User: How can a nanobody hold a site that mixes an acidic helix with a neighboring strand, where burying a charge or backbone group without a partner is costly? The target is a UspA domain-containing protein from Halobacteria, possibly one domain of it.

Target: MTRVLVPIDGSSQSTDALEEAFDLFPDAEIHVLHVIQVTRVPSDPEMTPYEYAKKKGQAFLEDAATTADTHDREIKTALIEGHSARTILRYIDEHDIDHVVMGSTGRSGMSRVLLGSVAEAVTRRSPVSVTIVR

Starting nanobody: QVQLQESGGGLVQAGGSLRLSCAASGNINSNNIMGWYRQAPGKERELVAGITTSGRANYADSVKGRFTISRDNAKNTVYLQMNSLKPEDTAVYYCAVREVSVIPGQGSKYYWGQGTQVTVSS

Backbone model:
Amino acid sequence: MTRVLVPIDGSSQSTDALEEAFDLFPDAEIHVLHVIQVTRVPSDPEMTPYEYAKKKGQAFLEDAATTADTHDREIKTALIEGHSARTILRYIDEHDIDHVVMGSTGRSGMSRVLLGSVAEAVTRRSPVSVTIVR
Amino acid sequence: QVQLQESGGGLVQAGGSLRLSCAASGNINSNNIMGWYRQAPGKERELVAGITTSGRANYADSVKGRFTISRDNAKNTVYLQMNSLKPEDTAVYYCAVREVSVIPGQGSKYYWGQGTQVTVSS
């Protein structure tokens, strides 16, 4: 069984990557991963930065599951705290991932940046093929 | 462990409206999608609508603009408002809860109601 990893971060590019993975790999076991990056919470004093980041990540995985339902696909979802590229690379090894499909940029979505730092690091260091979706 | 109780089905004339409800009880993972599926005689079960805990909804193309899904997270209850009903909408409607896992390598777990009949007469 081919195993494909799709990292997501709530951006439209990560959603596009998930949909492209469904198209490119119609019979694969699809893994969707969000890596929690703890950031300052500027507008919510009642929630720790970690709690806020975790809630957002859970919502991203729910949205991914909704996307999978509309494509009649099953997915395996995971939420892991850590450094984005390092966590993705570790996931590839630990879960026997055969291919990665990911967006070219993350939530910043800067149009002049050809490849975001996470996508660049994963592409450079991945032991398996990586497809970058624009 | 999770039990789903549907209500609101019945017989209605074409052009009419019905409102389905489904209350979920038991221990439900806070990361879930509640939804409605339907199955007409001789056909496969199909997704009608789903809604996330944040309120993001999705719909089958055949019901867009006529059906509205909503949920009350405090009551673990999902609703389907069905307007402008057509004979083609006749089916058993099933409530579903899909738990979204955060654990690597795990898939979703689904819970299903017993179904409620909706019949739309011409």

Advisor: It has to match both shape and polarity. Every structure and binding verdict here is a prediction from modeling, with nothing measured. Numbering is sequential along each chain, and mutations always belong to the nanobody.

User: Thr53 hydrogen-bonds to target Glu62, Asn58 lies against target Thr66 and Thr70, and Gly105's backbone bonds to target Lys76. Does Thr53Val/Asn58Lys/Gly105Arg raise, lower or preserve binding?

Advisor: It sharply lowers predicted binding, leaving no reliable pose. Valine lacks threonine's hydroxyl and arginine may crowd the loop, but their effects are inseparable here.

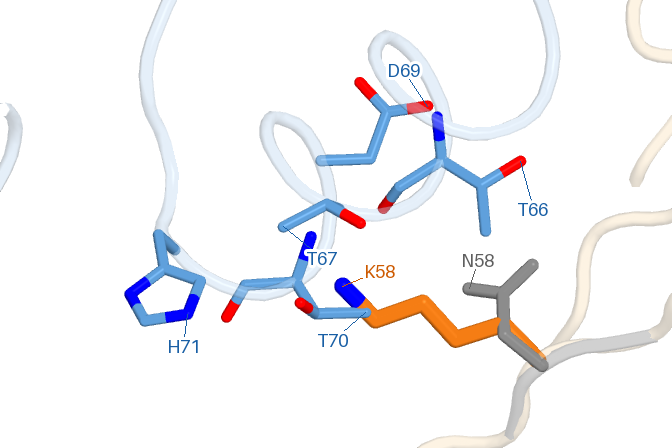
Asn58Lys overlaid on the earlier pose near target Thr66 and Thr70, with the old side chain gray, the new orange and the target blue. Dashes in these pictures mark polar contacts in a single prediction; the description keeps to bonds found in a majority of the models.

User: Asn31 touches target Gln58, Thr52 target Glu62, and Pro104 target Ala78 and Ile80. Does Asn31His/Thr52Asn/Pro104Met help or hurt?

Advisor: It hurts badly in the model, which finds no convincing placement. Losing proline's rigidity could contribute.

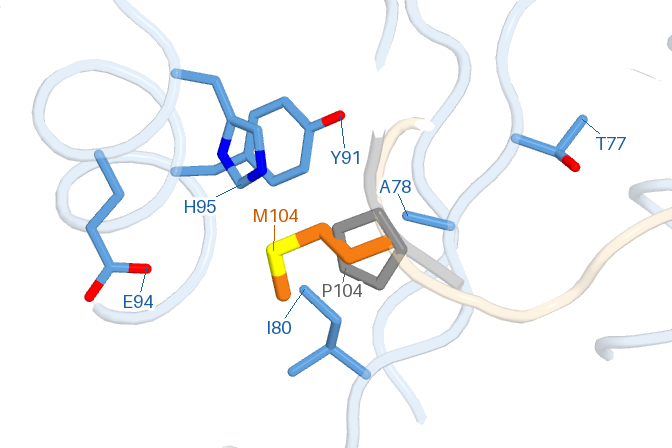
Pro104Met near target Ala78 and Ile80.

User: Ile33 meets target Ala65, Val100 target Leu61 and Thr77, and Pro104 target Ala78 and Ile80; Gln106 grazes target Lys76 and Thr77. Does Ile33Leu/Val100Lys/Pro104Thr/Gln106Asp weaken or strengthen the grip?

Advisor: The predicted grip weakens greatly, and the pose becomes uncertain. A charge beside hydrophobic target Leu61 is one possible cause.

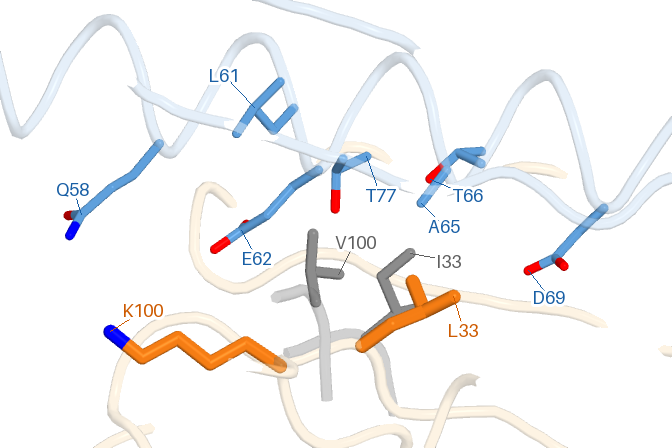
Val100Lys and Ile33Leu near target Leu61 and Ala65.

User: Asn31 touches target Gln58, Val102 pairs backbones with target Leu79, and Ala57 and Lys109 have no steady partners. Does Asn31Phe/Ala57Thr/Val102Leu/Lys109Tyr raise, lower or preserve binding?

Advisor: It lowers predicted binding. Phe31 reaches target Lys55, Gln58 and Glu62, and Leu102 keeps the pairing, but Ile33, Thr52 and Thr53 lose helix contacts. The added bulk may displace them.

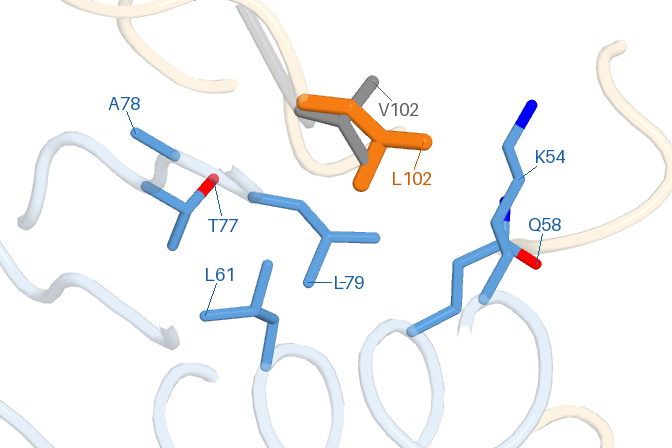
Val102Leu near target Gln58 and Leu79.

User: Glu99 has no lasting target contact. Does Glu99Gln help or hurt?

Advisor: Neither, by prediction. Glutamine also finds no partner, so this charge seems unimportant. The starting design stays.

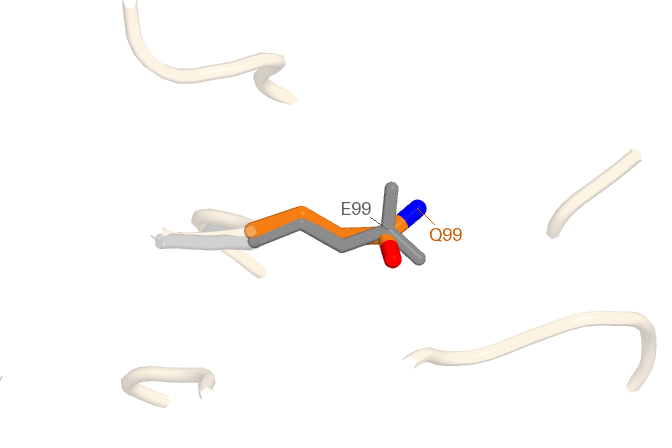
Glu99Gln, with no target residue close enough to draw.

User: Arg98 forms a salt bridge with target Asp69, Val100 touches target Leu61, and the backbones of Val102 and Gly105 bond to target Leu79 and Lys76. Does Arg98Tyr/Val100Ile/Val102Asp/Gly105Tyr weaken or strengthen the grip?

Advisor: The modeled grip is far weaker, with no dependable pose. Removing a salt bridge while adding an acid plausibly suits this acidic target poorly.

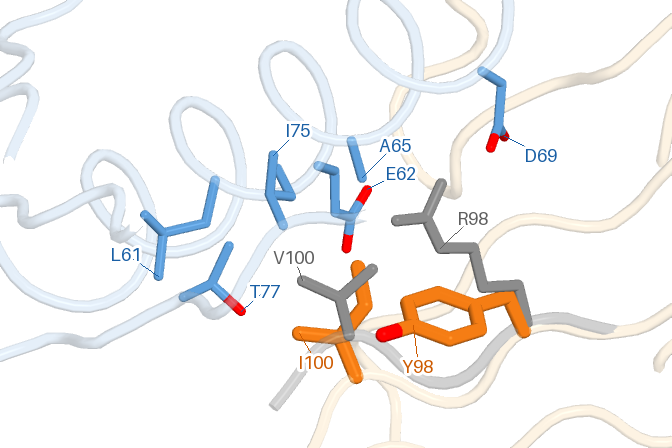
Arg98Tyr and Val100Ile near target Asp69 and Leu61.

User: Ile33 touches target Ala65, Thr52 and Thr53 meet target Glu62, and Ser101's backbone bonds to target Thr77. Does Ile33Ser/Thr52Leu/Thr53Ile/Ser101Thr raise, lower or preserve binding?

Advisor: Predicted binding falls steeply, and no trustworthy complex emerges. Two hydrocarbon side chains beside a carboxylate may be responsible.

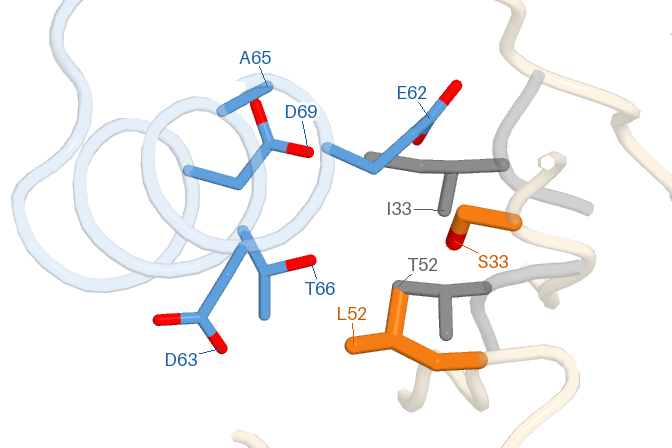
Ile33Ser and Thr52Leu near target Glu62 and Ala65.

User: Thr52 rests against target Glu62. Does Thr52Tyr alone help or hurt?

Advisor: It hurts severely, leaving no credible predicted pose. Threonine's compact shape probably matters this close to the helix.

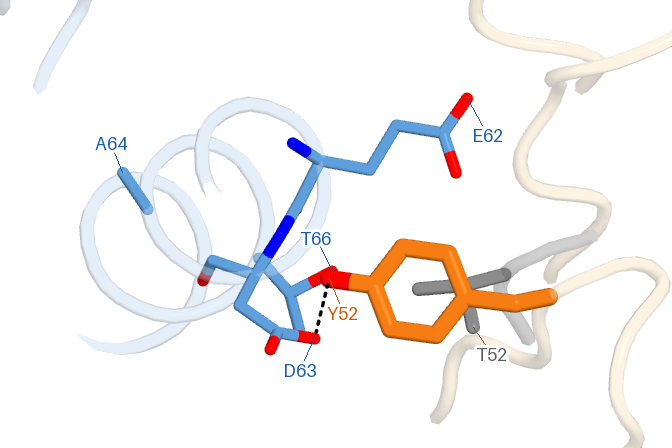
Thr52Tyr near target Glu62 and Asp63.

User: Ser30 and Asn32 skim target Glu62, Thr52 leans on it, and Asn31 touches target Gln58. Does Ser30Asp/Asn31Tyr/Asn32Asp/Thr52Met weaken or strengthen the grip?

Advisor: It greatly weakens the computed grip, and placement is unreliable. The new acids may repel target Glu62, and Thr52 is again replaced.

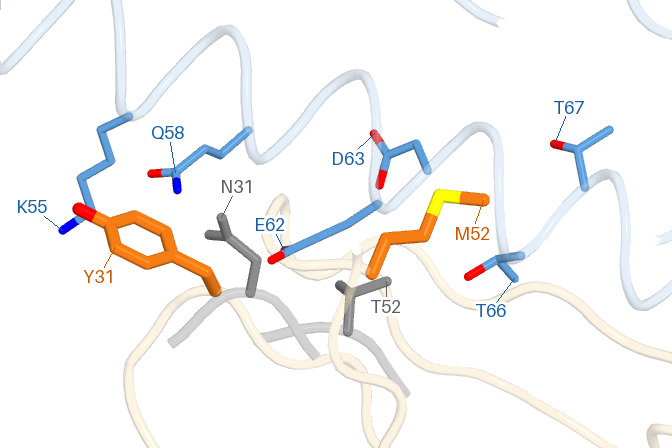
Asn31Tyr and Thr52Met near target Gln58 and Glu62.

User: Ser101's backbone bonds to target Thr77. Does Ser101Asn raise, lower or preserve binding?

Advisor: It lowers predicted binding. That bond survives, while Thr53 loses its packing against target Glu62. The contacts offer no clear explanation.

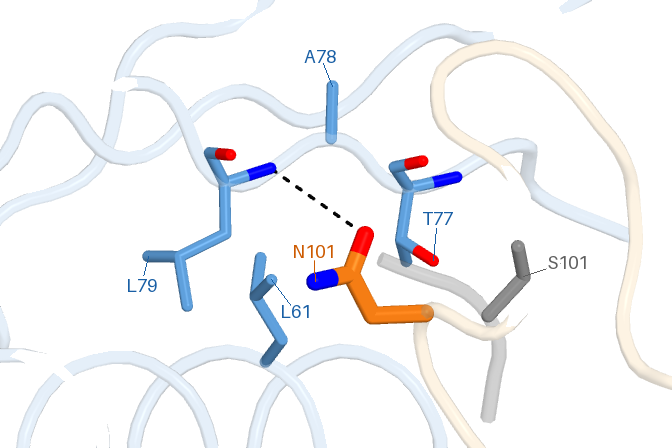
Ser101Asn near target Thr77 and Leu79.

User: Val100, Val102 and Pro104 cover target Leu61, Leu79 and Ile80, respectively. Does Val100Pro/Val102Ile/Pro104Leu help or hurt?

Advisor: It hurts greatly in the prediction, with no settled pose. Moving a proline may reshape CDR3, the third binding loop, despite similar hydrophobicity.

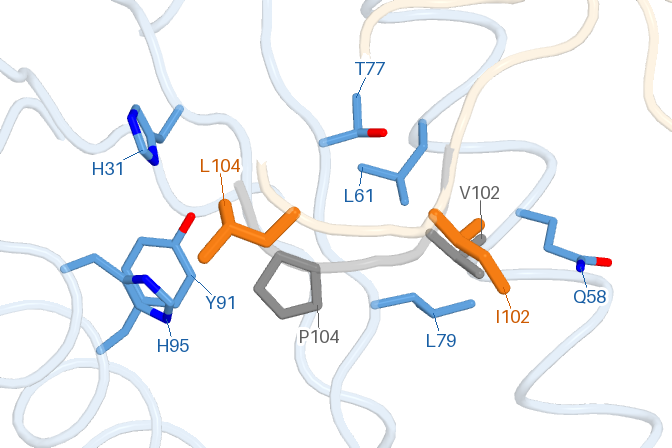
Pro104Leu and Val102Ile near target Leu79 and Tyr91.

User: Asn58 lies against target Thr66 and Thr70. Does Asn58Lys alone weaken or strengthen the grip?

Advisor: Neither: the predicted grip is essentially unchanged, so the starting design stays. Lysine keeps both contacts and bonds to target Thr67. This shifts suspicion for the first candidate toward Thr53Val or Gly105Arg.

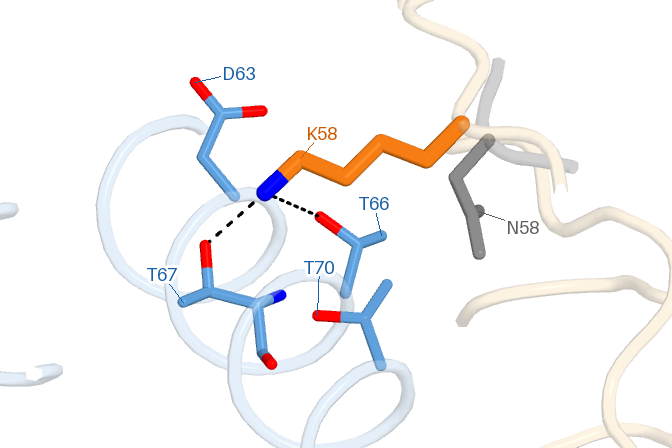
Asn58Lys near target Thr66, Thr67 and Thr70.

User: Ile33 sits against target Ala65. Does Ile33Gly raise, lower or preserve binding?

Advisor: It raises predicted binding, giving the best design so far. Gly33's backbone bonds to target Glu62, Asn31 to target Lys55's backbone, and Thr52 to target Asp63, although Thr53 releases Glu62. Removing the side chain probably lets the helix settle closer.

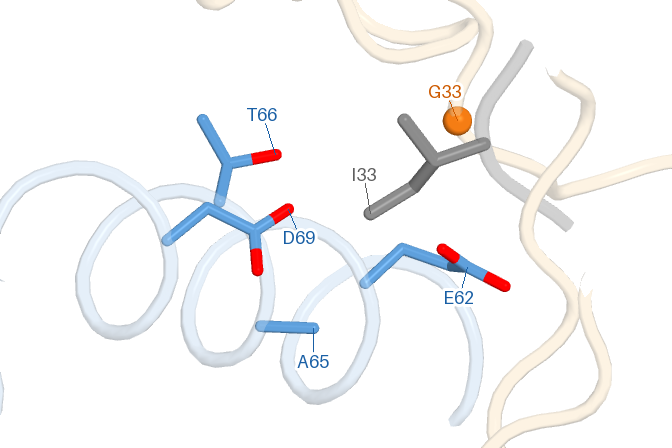
Ile33Gly near target Glu62 and Ala65.

User: With Gly33 kept, Glu99 grazes target Glu62, while Gln106, Gly107 and Ser108 brush target Ile75 to Thr77. Does Glu99Gln/Gln106Ser/Gly107Phe/Ser108Pro help or hurt?

Advisor: It helps in the model and becomes the best design so far. Phe107 lies across target Glu74, Ile75 and Lys76. Gly105 and Ser106 pair backbones with target Thr77, while Gly33 and Ser101 lose their bonds. Strand pairing and aromatic packing may share the credit.

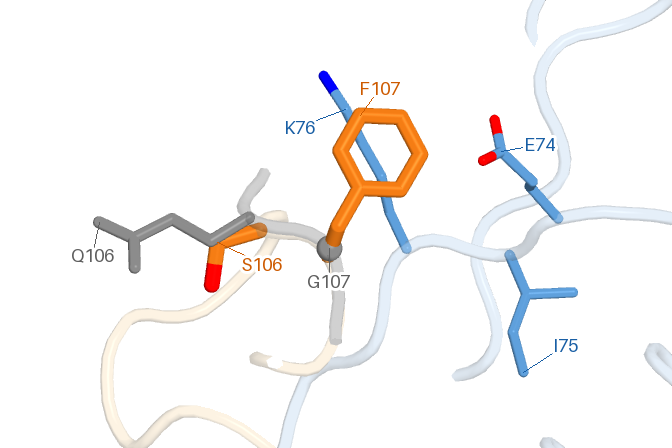
Gly107Phe and Gln106Ser near target Glu74, Ile75 and Lys76.

User: In that design, Asn32 skims target Glu62, Thr53 lacks a steady partner, Val100 meets target Leu61 and Glu62, and Pro108 brushes target Ile75 and Thr77. Does Asn32Gly/Thr53Ser/Val100Ile/Pro108Ser weaken or strengthen the grip?

Advisor: The predicted grip weakens sharply. The nanobody shifts, bonding Gly33 and Ser53 to target Asp63 but losing Asn31's hold on target Lys55 and Ala59. The new bonds apparently cannot compensate.

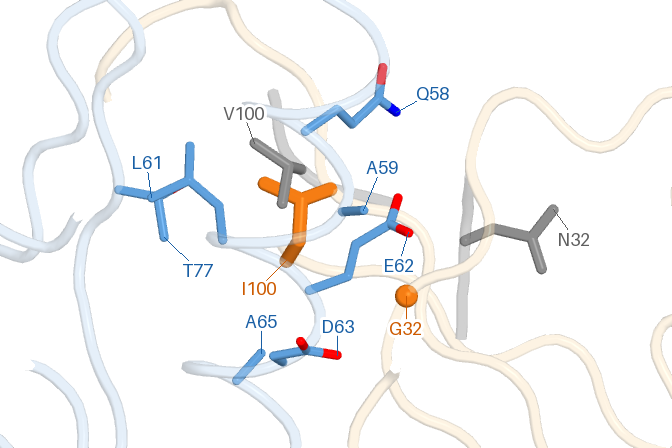
Val100Ile and Asn32Gly near target Leu61 and Glu62.

User: Arg56 bonds to target Thr67 and Asp63's backbone, Ala57 has no steady partner, and Tyr110 grazes target Asp69. Does Arg56Ile/Ala57Thr/Tyr110His raise, lower or preserve binding?

Advisor: It raises predicted binding, making this the best design so far. Ile56 rests on target Asp63 and Thr66, Thr52 gains Thr66, and Gly33 regains its bond to target Glu62. Thr57 and His110 contribute little direct contact. A snugger fit is plausible, though no mutation is isolated.

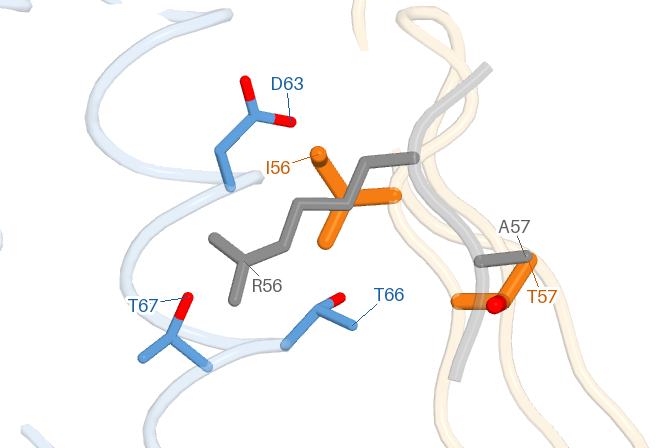
Arg56Ile and Ala57Thr near target Asp63 and Thr66.

User: From there, Phe107 covers target Glu74 to Lys76, Asn32 skims target Glu62, and Ser101 and Pro108 graze target Thr77. Does Asn32Gly/Ser101Pro/Phe107Gly/Pro108Ser help or hurt?

Advisor: It hurts heavily, with no reliable predicted pose. Losing the aromatic ring and altering loop stiffness could both contribute.

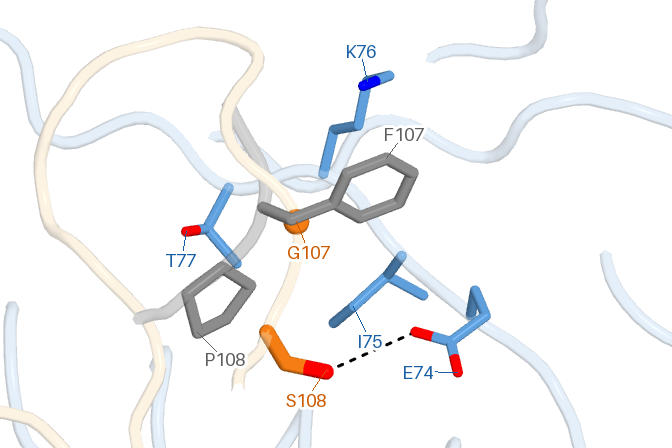
Phe107Gly and Pro108Ser near target Glu74 to Thr77.

User: Asn29 brushes target Gln58, Asn32 skims target Glu62, Thr53 has no lasting partner, and Ile56 touches target Asp63 and Thr66. Does Asn29Phe/Asn32Gly/Thr53Ser/Ile56Arg weaken or strengthen the grip?

Advisor: It greatly weakens the modeled grip. The pose moves, and Arg56 forms salt bridges with target Asp16 and Glu19, while Asn31 loses its helix contacts. Both shifted candidates contain Asn32Gly/Thr53Ser, which casts suspicion on that pair.

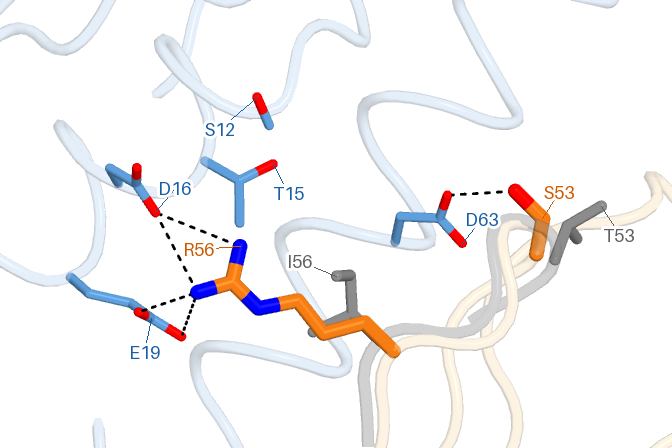
Ile56Arg and Thr53Ser near target Asp16, Glu19 and Asp63, with the old binder overlaid on the new pose.

User: Which design is best overall, and what does this target want?

Advisor: The best carries Ile33Gly/Arg56Ile/Ala57Thr/Glu99Gln/Gln106Ser/Gly107Phe/Ser108Pro/Tyr110His. It is predicted to bind far better than the start, with a confidently modeled interface.

Final nanobody: QVQLQESGGGLVQAGGSLRLSCAASGNINSNNGMGWYRQAPGKERELVAGITTSGITNYADSVKGRFTISRDNAKNTVYLQMNSLKPEDTAVYYCAVRQVSVIPGSFPKHYWGQGTQVTVSS

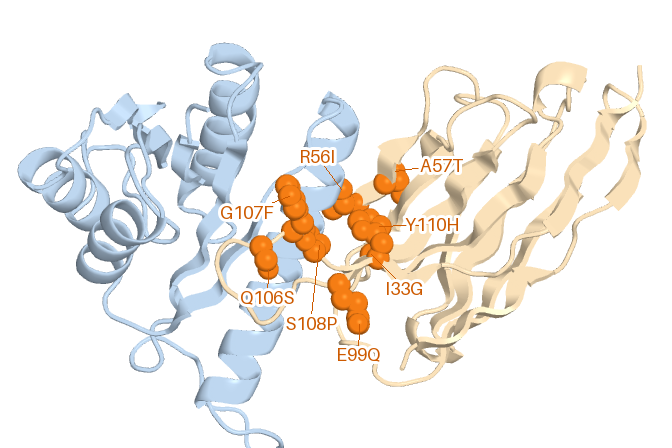
The final complex, with the target pale blue, the nanobody pale orange and changed side chains as orange spheres.

Along the helix, the predictions favor glycine at nanobody position 33, compact polar Asn31 and Thr52, and Arg98 bridging target Glu62 and Asp69. Ile56 rests on target Asp63 and Thr66, while position 58 tolerates asparagine or lysine.

In CDR3, they favor hydrophobic Val100 against target Leu61, Pro104 against target Ala78 and Ile80, backbone pairing from Gly105 and Ser106 to target Thr77, and aromatic Phe107 over target Glu74 to Lys76.

They disfavor tyrosine at nanobody position 52 and asparagine at 101. Less certainly, since these come from combined mutations, they argue against new acids facing the helix, replacing Pro104, and Asn32Gly/Thr53Ser. Extra hydrogen bonds or salt bridges bring no predicted gain in the candidates whose pose slips.